# Mutations in a minibinder against FbpA

The binder covered two regions of the Fur-regulated basic protein FbpA from Terribacillus: an extended N-terminal segment with the start of the adjoining helix, and a helical face later in the chain that mixes hydrophobic and charged side chains. The structures and binding effects described here were predicted rather than measured, and are best read as plausible estimates.

Target sequence: MSVQAAVSLTPEQIKARKERRKVLIEELNRFGVTWYGDRPVKDLSLAELEHLNIRERGYQAKIYTRKMREEEEFGY

Starting binder, 94 residues: MSRKEVEEYLKIGRRKAEEFEKEFIKHGGDPELAKDLAQLGFFAFESFLRGMDEDLPPETREYNINLFADLLVKLLQVMGENKEKLMRIFEKLQ

Folding the sequences together gives this model.
Amino acid sequence: MSVQAAVSLTPEQIKARKERRKVLIEELNRFGVTWYGDRPVKDLSLAELEHLNIRERGYQAKIYTRKMREEEEFGY
Amino acid sequence: MSRKEVEEYLKIGRRKAEEFEKEFIKHGGDPELAKDLAQLGFFAFESFLRGMDEDLPPETREYNINLFADLLVKLLQVMGENKEKLMRIFEKLQ
């Protein structure tokens, strides 16, 4: 076994990365996010997709929490 | 930290991430893993700095601190999934 083989991604890792990309893109689309600046989200790297997805989930959670607090405060 | 200081450190961090990516590949690291580590590492660093930016509103700083924590968890997950490969490369990088 060569040293190069020991540091390369396995076929299973490559498949998992492709599936992760698909999930991240689908979730961004569900939030209505299909572009990041002038780039379609499908063209982003995996790390960029992870970053943007975490950002969008955090933003959506803040909006939801704020709405729940407002309903409790004003009761209508 | 001031906005000016944050921007100066961001320039340094971006350069360091690019250098890490190149050195990782040079020493036999997988190019996709190199990109993952460099980009996730930079995004976490960026969020940390924005969490310390006194020229941003408190809510924005808190948002970035939480984002930093989430990105750090993701970075550690990627590192853990590739532990043996990373240890071999890091021995070469010193």
């Amino acid at each position: 076994m060569s040293v190069q083989a020991a540091v390369s991604l396995t076929p299973e890792q490559i498949k998992a990365r492709k599936e992760r990309r698909k999930v991240l893109i689908e979730e961004l689309n569900r939030f209505g996010v299909t572009w990041y600046g002038d780039r379609p989200v499908k063209d982003l790297s995996l790390a960029e997709l992870e970053h943007l997805n975490i950002r969008e989930r955090g933003y959506q959670a803040k909006i939801y929490t704020r709405k729940m607090r407002e309903e409790e405060e004003f009761g209508y | 930290m001031s906005r000016k200081e944050v921007e100066e450190y961001l320039k340094i961090g971006r350069r360091k991430a690019e250098e890490f990516e190149k050195e990782f590949i040079k020493h036999g690291g997988d190019p996709e893993l190199a990109k993952d580590l460099a980009q996730l590492g930079f995004f976490a660093f960026e969020s940390f700095l924005r969490g310390m930016d006194e020229d941003l509103p408190p809510e924005t700083r808190e948002y970035n601190i939480n984002l930093f924590a989430d990105l750090l968890v993701k970075l550690l997950q990627v590192m853990g999934e590739n532990k043996e490969k990373l240890m071999r490369i890091f021995e070469k990088l010193q």

Each variant was made from, and compared with, the best design up to that point, called the parent.

## K92->R

Binder K92, late in helix 3, had no stable contact with the target. Introducing K92->R improved predicted binding. The arginine packed against target Q4 and hydrogen-bonded to the backbone of target A5, probably helped by its longer reach and additional donors. This variant became the parent.

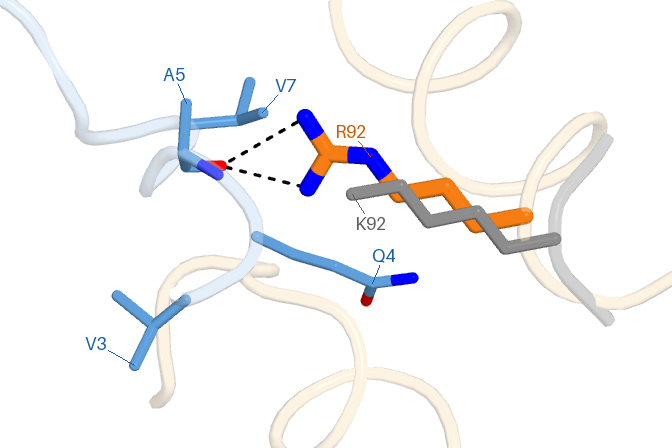
K92->R near target Q4 and A5, with the old side chain gray, the new one orange and target residues blue. The close-ups each come from a single predicted structure, whose polar contacts are dashed; the description keeps to bonds found in a majority of the models.

## D36->E

Binder D36, in helix 2, formed a salt bridge with target R17. Predicted affinity following D36->E was far lower. Glutamate kept the bridge and packed against target L46, but binder E32 lost its bridge to target R17, G28 its backbone bond to target V7, and E59 its bridge to target K62. The extra methylene may have shifted how the binder sat.

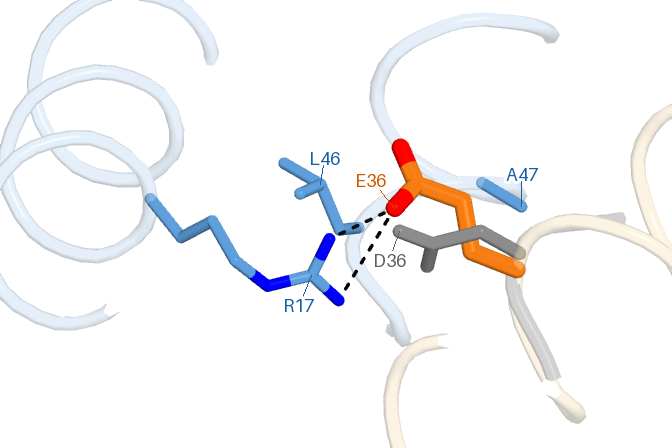
D36->E with target R17, L46 and A47.

## F43->M

Binder F43, in helix 2, lay against target A47, E48 and H51. With F43->M, the predicted complex was much looser than the parent's. No reliable binding arrangement emerged, so the new contacts could not be read. A flexible methionine was probably a poor substitute for the broad, rigid ring.

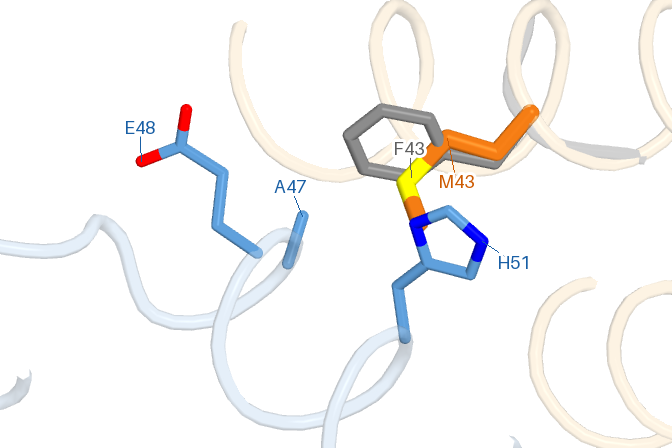
F43->M laid onto the parent's pose, with target A47, E48 and H51.

## Y63->W and R88->I

In binder helix 3, Y63 hydrogen-bonded to the backbone of target R55, and R88 packed against target V7. Together, Y63->W and R88->I yielded a weaker predicted binder. Isoleucine still met V7, and binder K85 gained contact with target S8, but tryptophan only grazed target R55, G58 and Y59. Losing the tyrosine hydroxyl was a plausible cause, though neither mutation was tried alone.

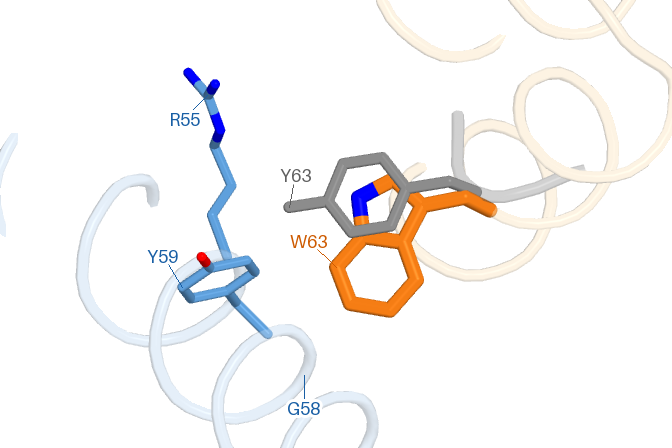
Y63->W with target R55, G58 and Y59.

## L67->F

Next came L67->F, at a binder helix 3 position resting against target I54 and R55. Predicted binding was greatly diminished, and the binder could not be placed with confidence. The ring was probably too bulky for this spot.

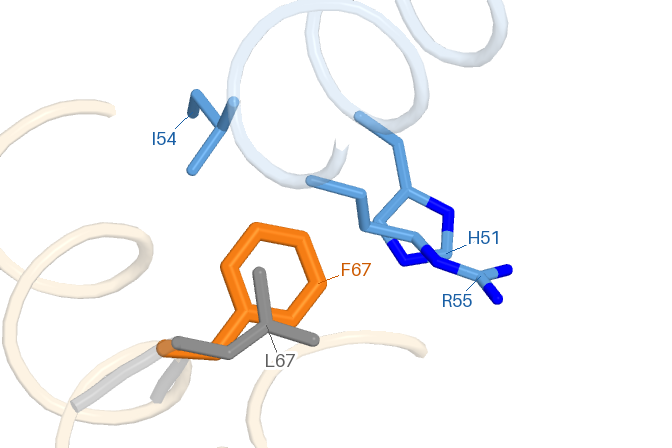
L67->F laid onto the parent's pose, with target H51, I54 and R55.

## K85->E and R92->K

Binder K85, in helix 3, packed against target V7 and hydrogen-bonded to Q13, while binder R92 held target Q4 and A5. Introducing K85->E and R92->K brought a large decline in predicted binding. Glutamate only brushed target S8, and lysine had no lasting contact. Binder G28 and D30 lost their backbone bonds to target V7, and E59 its salt bridge. The hold on the N-terminal segment appeared to have loosened, and both mutations could have contributed.

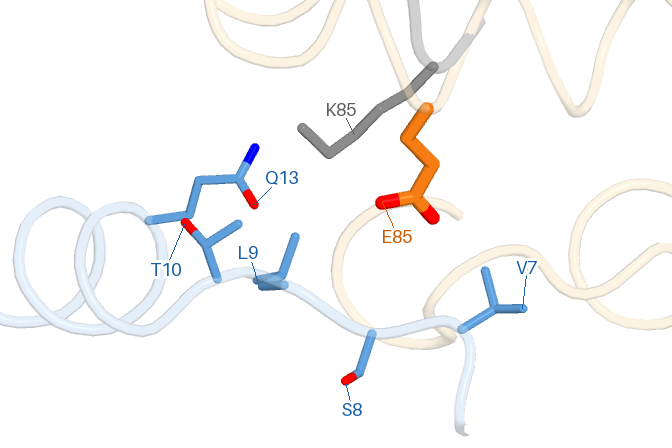
K85->E with target V7, S8, L9, T10 and Q13.

## H27->T

Binder H27, at the end of helix 1, made only glancing contact with target Q4. Computed affinity following H27->T was lower. Threonine had no stable target contact, and binder R92 lost its bond to target A5. Histidine may have helped position the target's N-terminus.

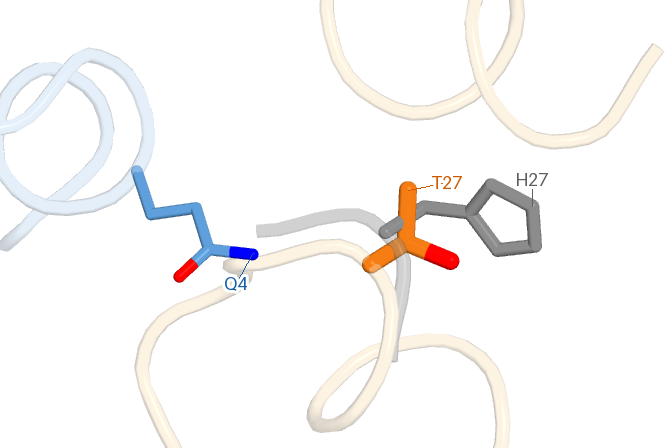
H27->T with target Q4.

## E32->R and K85->E

Binder E32, in helix 2, formed a salt bridge with target R17, and binder K85 met target V7 and Q13. The complex bearing E32->R and K85->E was predicted to be much looser than the parent's, and no dependable pose was found. Arginine facing R17 would replace attraction with repulsion, but its effect could not be separated from the charge reversal at 85.

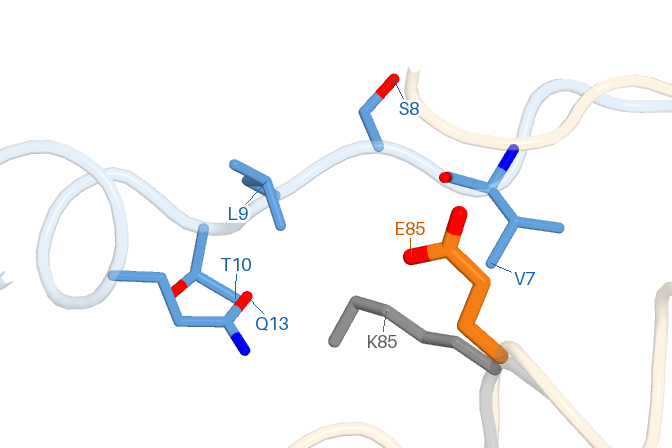
K85->E laid onto the parent's pose, with target V7, S8, L9, T10 and Q13.

## K26->T

Binder K26, in helix 1, just brushed target Q4. K26->T yielded a binder predicted to be about equivalent to the parent, which was retained. Threonine made no stable target contact, and binder E59 lost its bridge to target K62. Neither interaction appeared to matter much here.

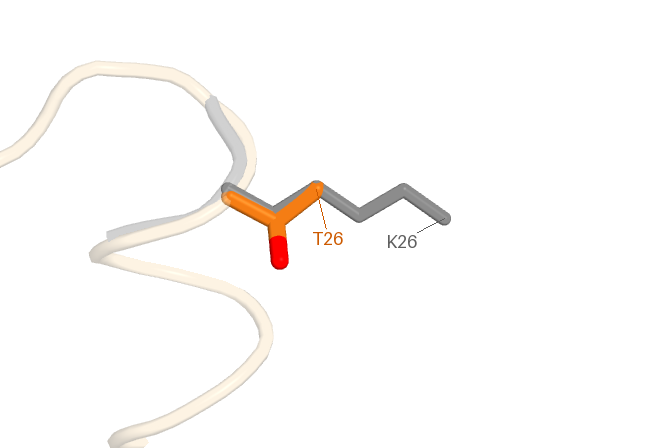
K26->T, with no target residue close enough to draw.

## D36->E and R92->E

This variant paired D36->E, at the salt bridge to target R17, with R92->E, beside target Q4 and A5. Predicted binding was greatly diminished. Binder E36 kept the bridge, but E92 had no stable contact. Binder E32 again lost target R17, and G28 and D30 lost their backbone bonds to target V7. D36->E alone had caused a large drop and could account for much of this one.

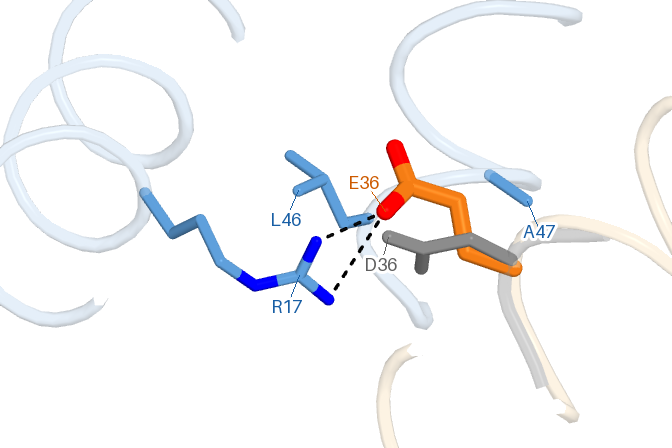
D36->E with target R17, L46 and A47.

## N82->Q

Binder N82, in helix 3, hydrogen-bonded to target Q13. Introducing N82->Q produced a steep fall in predicted binding. Glutamine kept that bond, and binder K85 gained one to the backbone of target S8, while R92 stopped packing against target Q4. These small changes did not explain so large a loss.

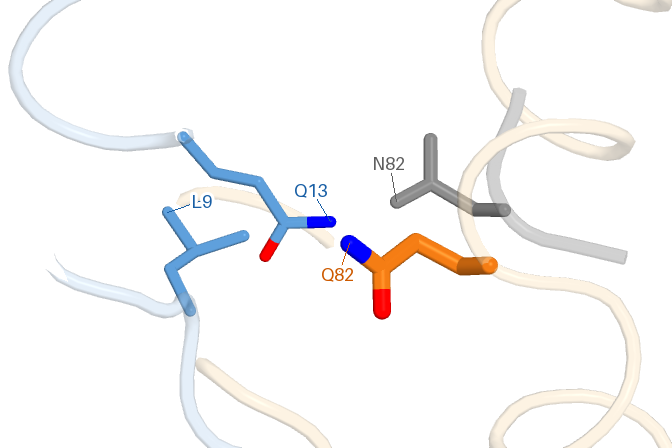
N82->Q with target L9 and Q13.

## R92->E

Binder R92 packed against target Q4 and bonded to the backbone of A5. Predicted affinity following R92->E alone was lower. Glutamate kept neither contact, and binder E59 lost its salt bridge. Since lysine had also failed to engage this segment, arginine's shape and hydrogen bonding probably mattered beyond its charge.

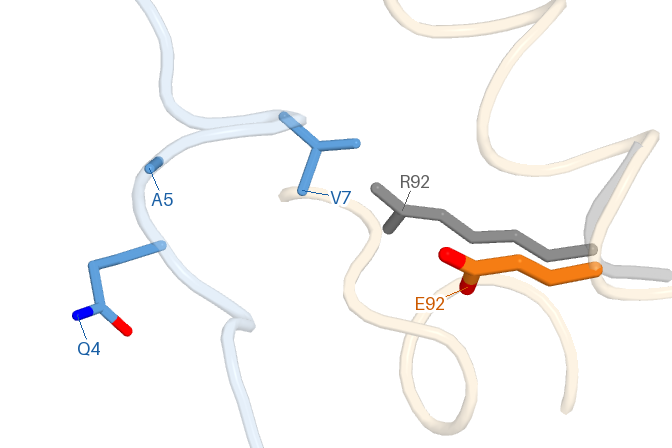
R92->E with target Q4, A5 and V7.

## E59->K

Binder E59, early in helix 3, packed against target K62 and formed a salt bridge with it. The modelled complex with E59->K was looser than the parent's. The lysine had no stable target contact. Because the bridge had vanished with little cost under K26->T, repulsion between the lysines was the likelier reason.

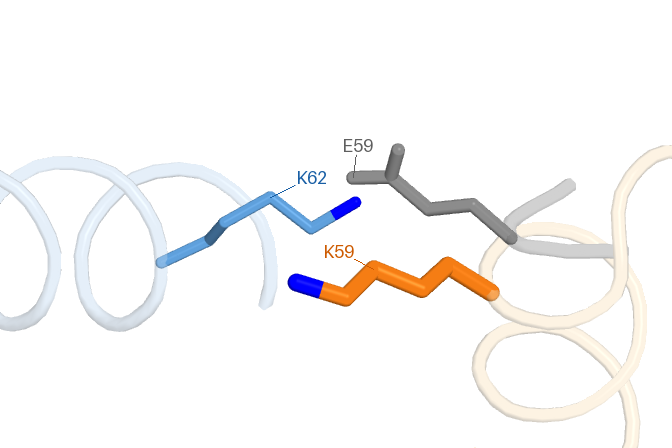
E59->K with target K62.

## L67->V and I89->V

In binder helix 3, L67 rested against target I54 and R55, and I89 against target V7. Applied together, L67->V and I89->V yielded a tighter predicted binder. Both valines kept those contacts. Binder Y63 gained packing against target R55, N64 a hydrogen bond to it, and K85 contact with target S8, while the E59 bridge was lost. Smaller side chains may have let the helix settle closer, though neither mutation could be credited alone. This variant became the parent.

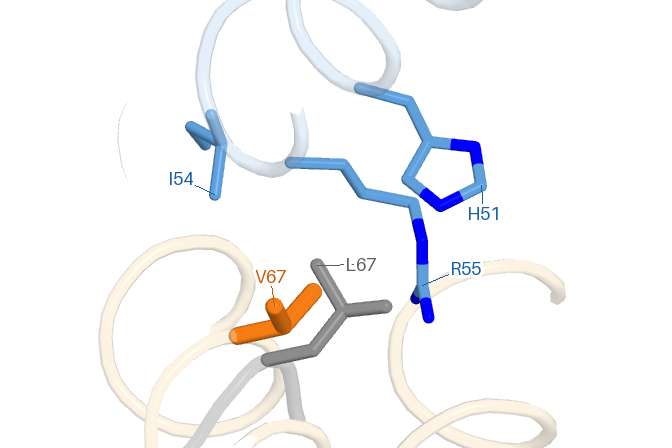
L67->V with target H51, I54 and R55.

## V67->I and L72->I

Here V67->I, against target I54 and R55, was combined with L72->I, at a binder helix 3 position without stable target contact. Predicted binding was essentially unaffected, and the parent stayed. Binder I67 kept the packing, I72 remained unengaged, and N64 lost its bond to target R55. Position 67 seemed to accept either beta-branched residue, and the N64 bond looked dispensable.

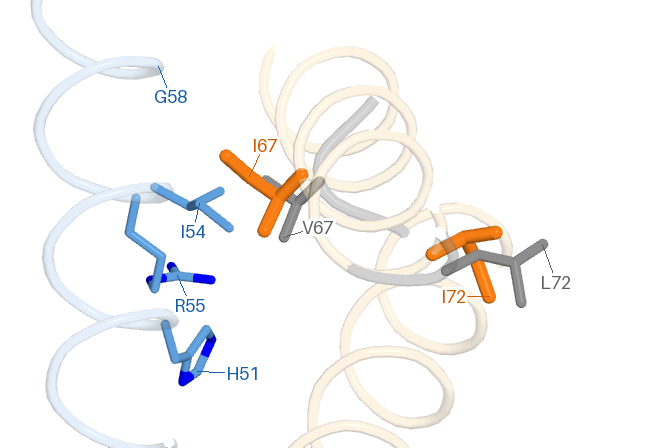
V67->I and L72->I with target H51, I54, R55 and G58.

## A44->S

Binder A44, in helix 2, had no persistent target contact. Introducing A44->S gave no appreciable shift in predicted binding, so it was not carried forward. Serine did not engage the target either, which probably explained the tolerance.

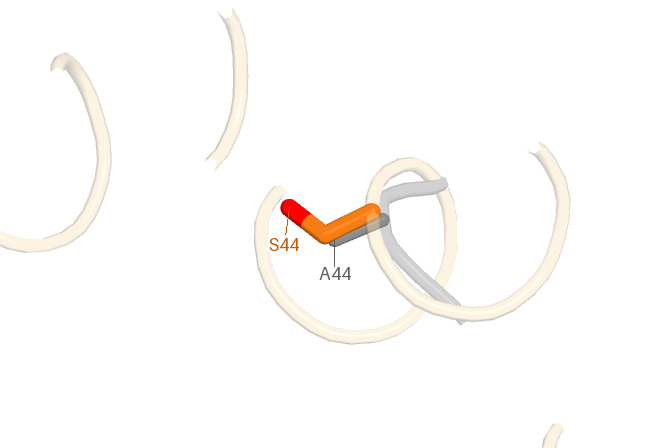
A44->S, with no target residue close enough to draw.

## T60->D

Binder T60, in helix 3, made no stable contact with the target. Computed affinity following T60->D was about unchanged, and the parent was kept. Aspartate formed a salt bridge with target K62, but binder G28 lost its backbone bond to target V7, and R92 its packing on target Q4 and bond to A5. Gains and losses may have cancelled, or these contacts may have counted for less than they appeared to.

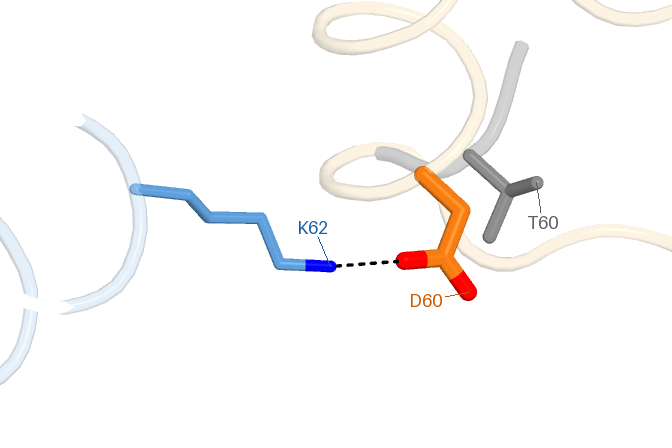
T60->D with target K62.

## The resulting design

The best design carried K92->R, L67->V and I89->V. It was predicted to bind far better than the starting binder, with a confidently modelled interface.

Final binder: MSRKEVEEYLKIGRRKAEEFEKEFIKHGGDPELAKDLAQLGFFAFESFLRGMDEDLPPETREYNINVFADLLVKLLQVMGENKEKLMRVFERLQ

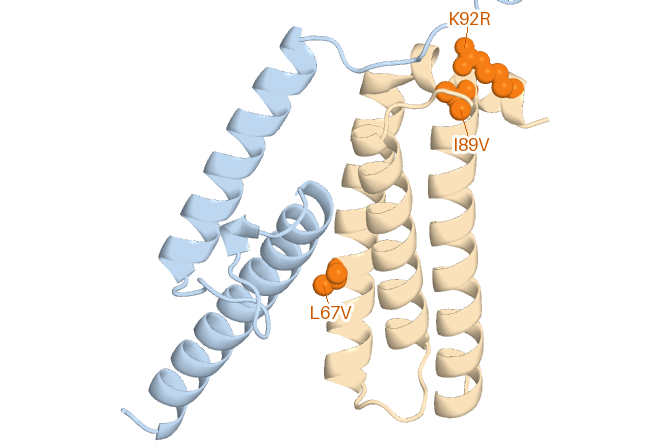
The final complex, with the target pale blue, the binder pale orange and side chains that differ from the start as orange spheres.

## What this target wants

On the target's helical face, the predictions favored binder F43 against A47, E48 and H51, and a compact aliphatic residue, valine or isoleucine, at binder 67 against I54 and R55. Tyrosine at binder 63, bonded to the R55 backbone, looked worth keeping. Binder Q39, L40, S47, D70, L71 and K74 also lined this face but were never varied.

At target R17, the predictions favored an acidic pair, binder E32 and the short D36. At target Q13, they favored binder N82, and probably K85. The target's N-terminal segment was held by backbone bonds from binder G28 and D30 to V7, packing from binder K85, R88 and V89, and binder R92 at Q4 and A5, with H27 preferred to threonine nearby.

The predictions disfavored methionine at binder 43, phenylalanine at 67, lysine or glutamate at 92, and a positive charge at 59, facing target K62. Charge reversals at 32 and 85 fared badly but were tried only in combinations. Lengthening binder D36 or N82 by one methylene was very costly in the models even though the original bond survived, so a conservative-looking mutation had to be judged across the whole interface.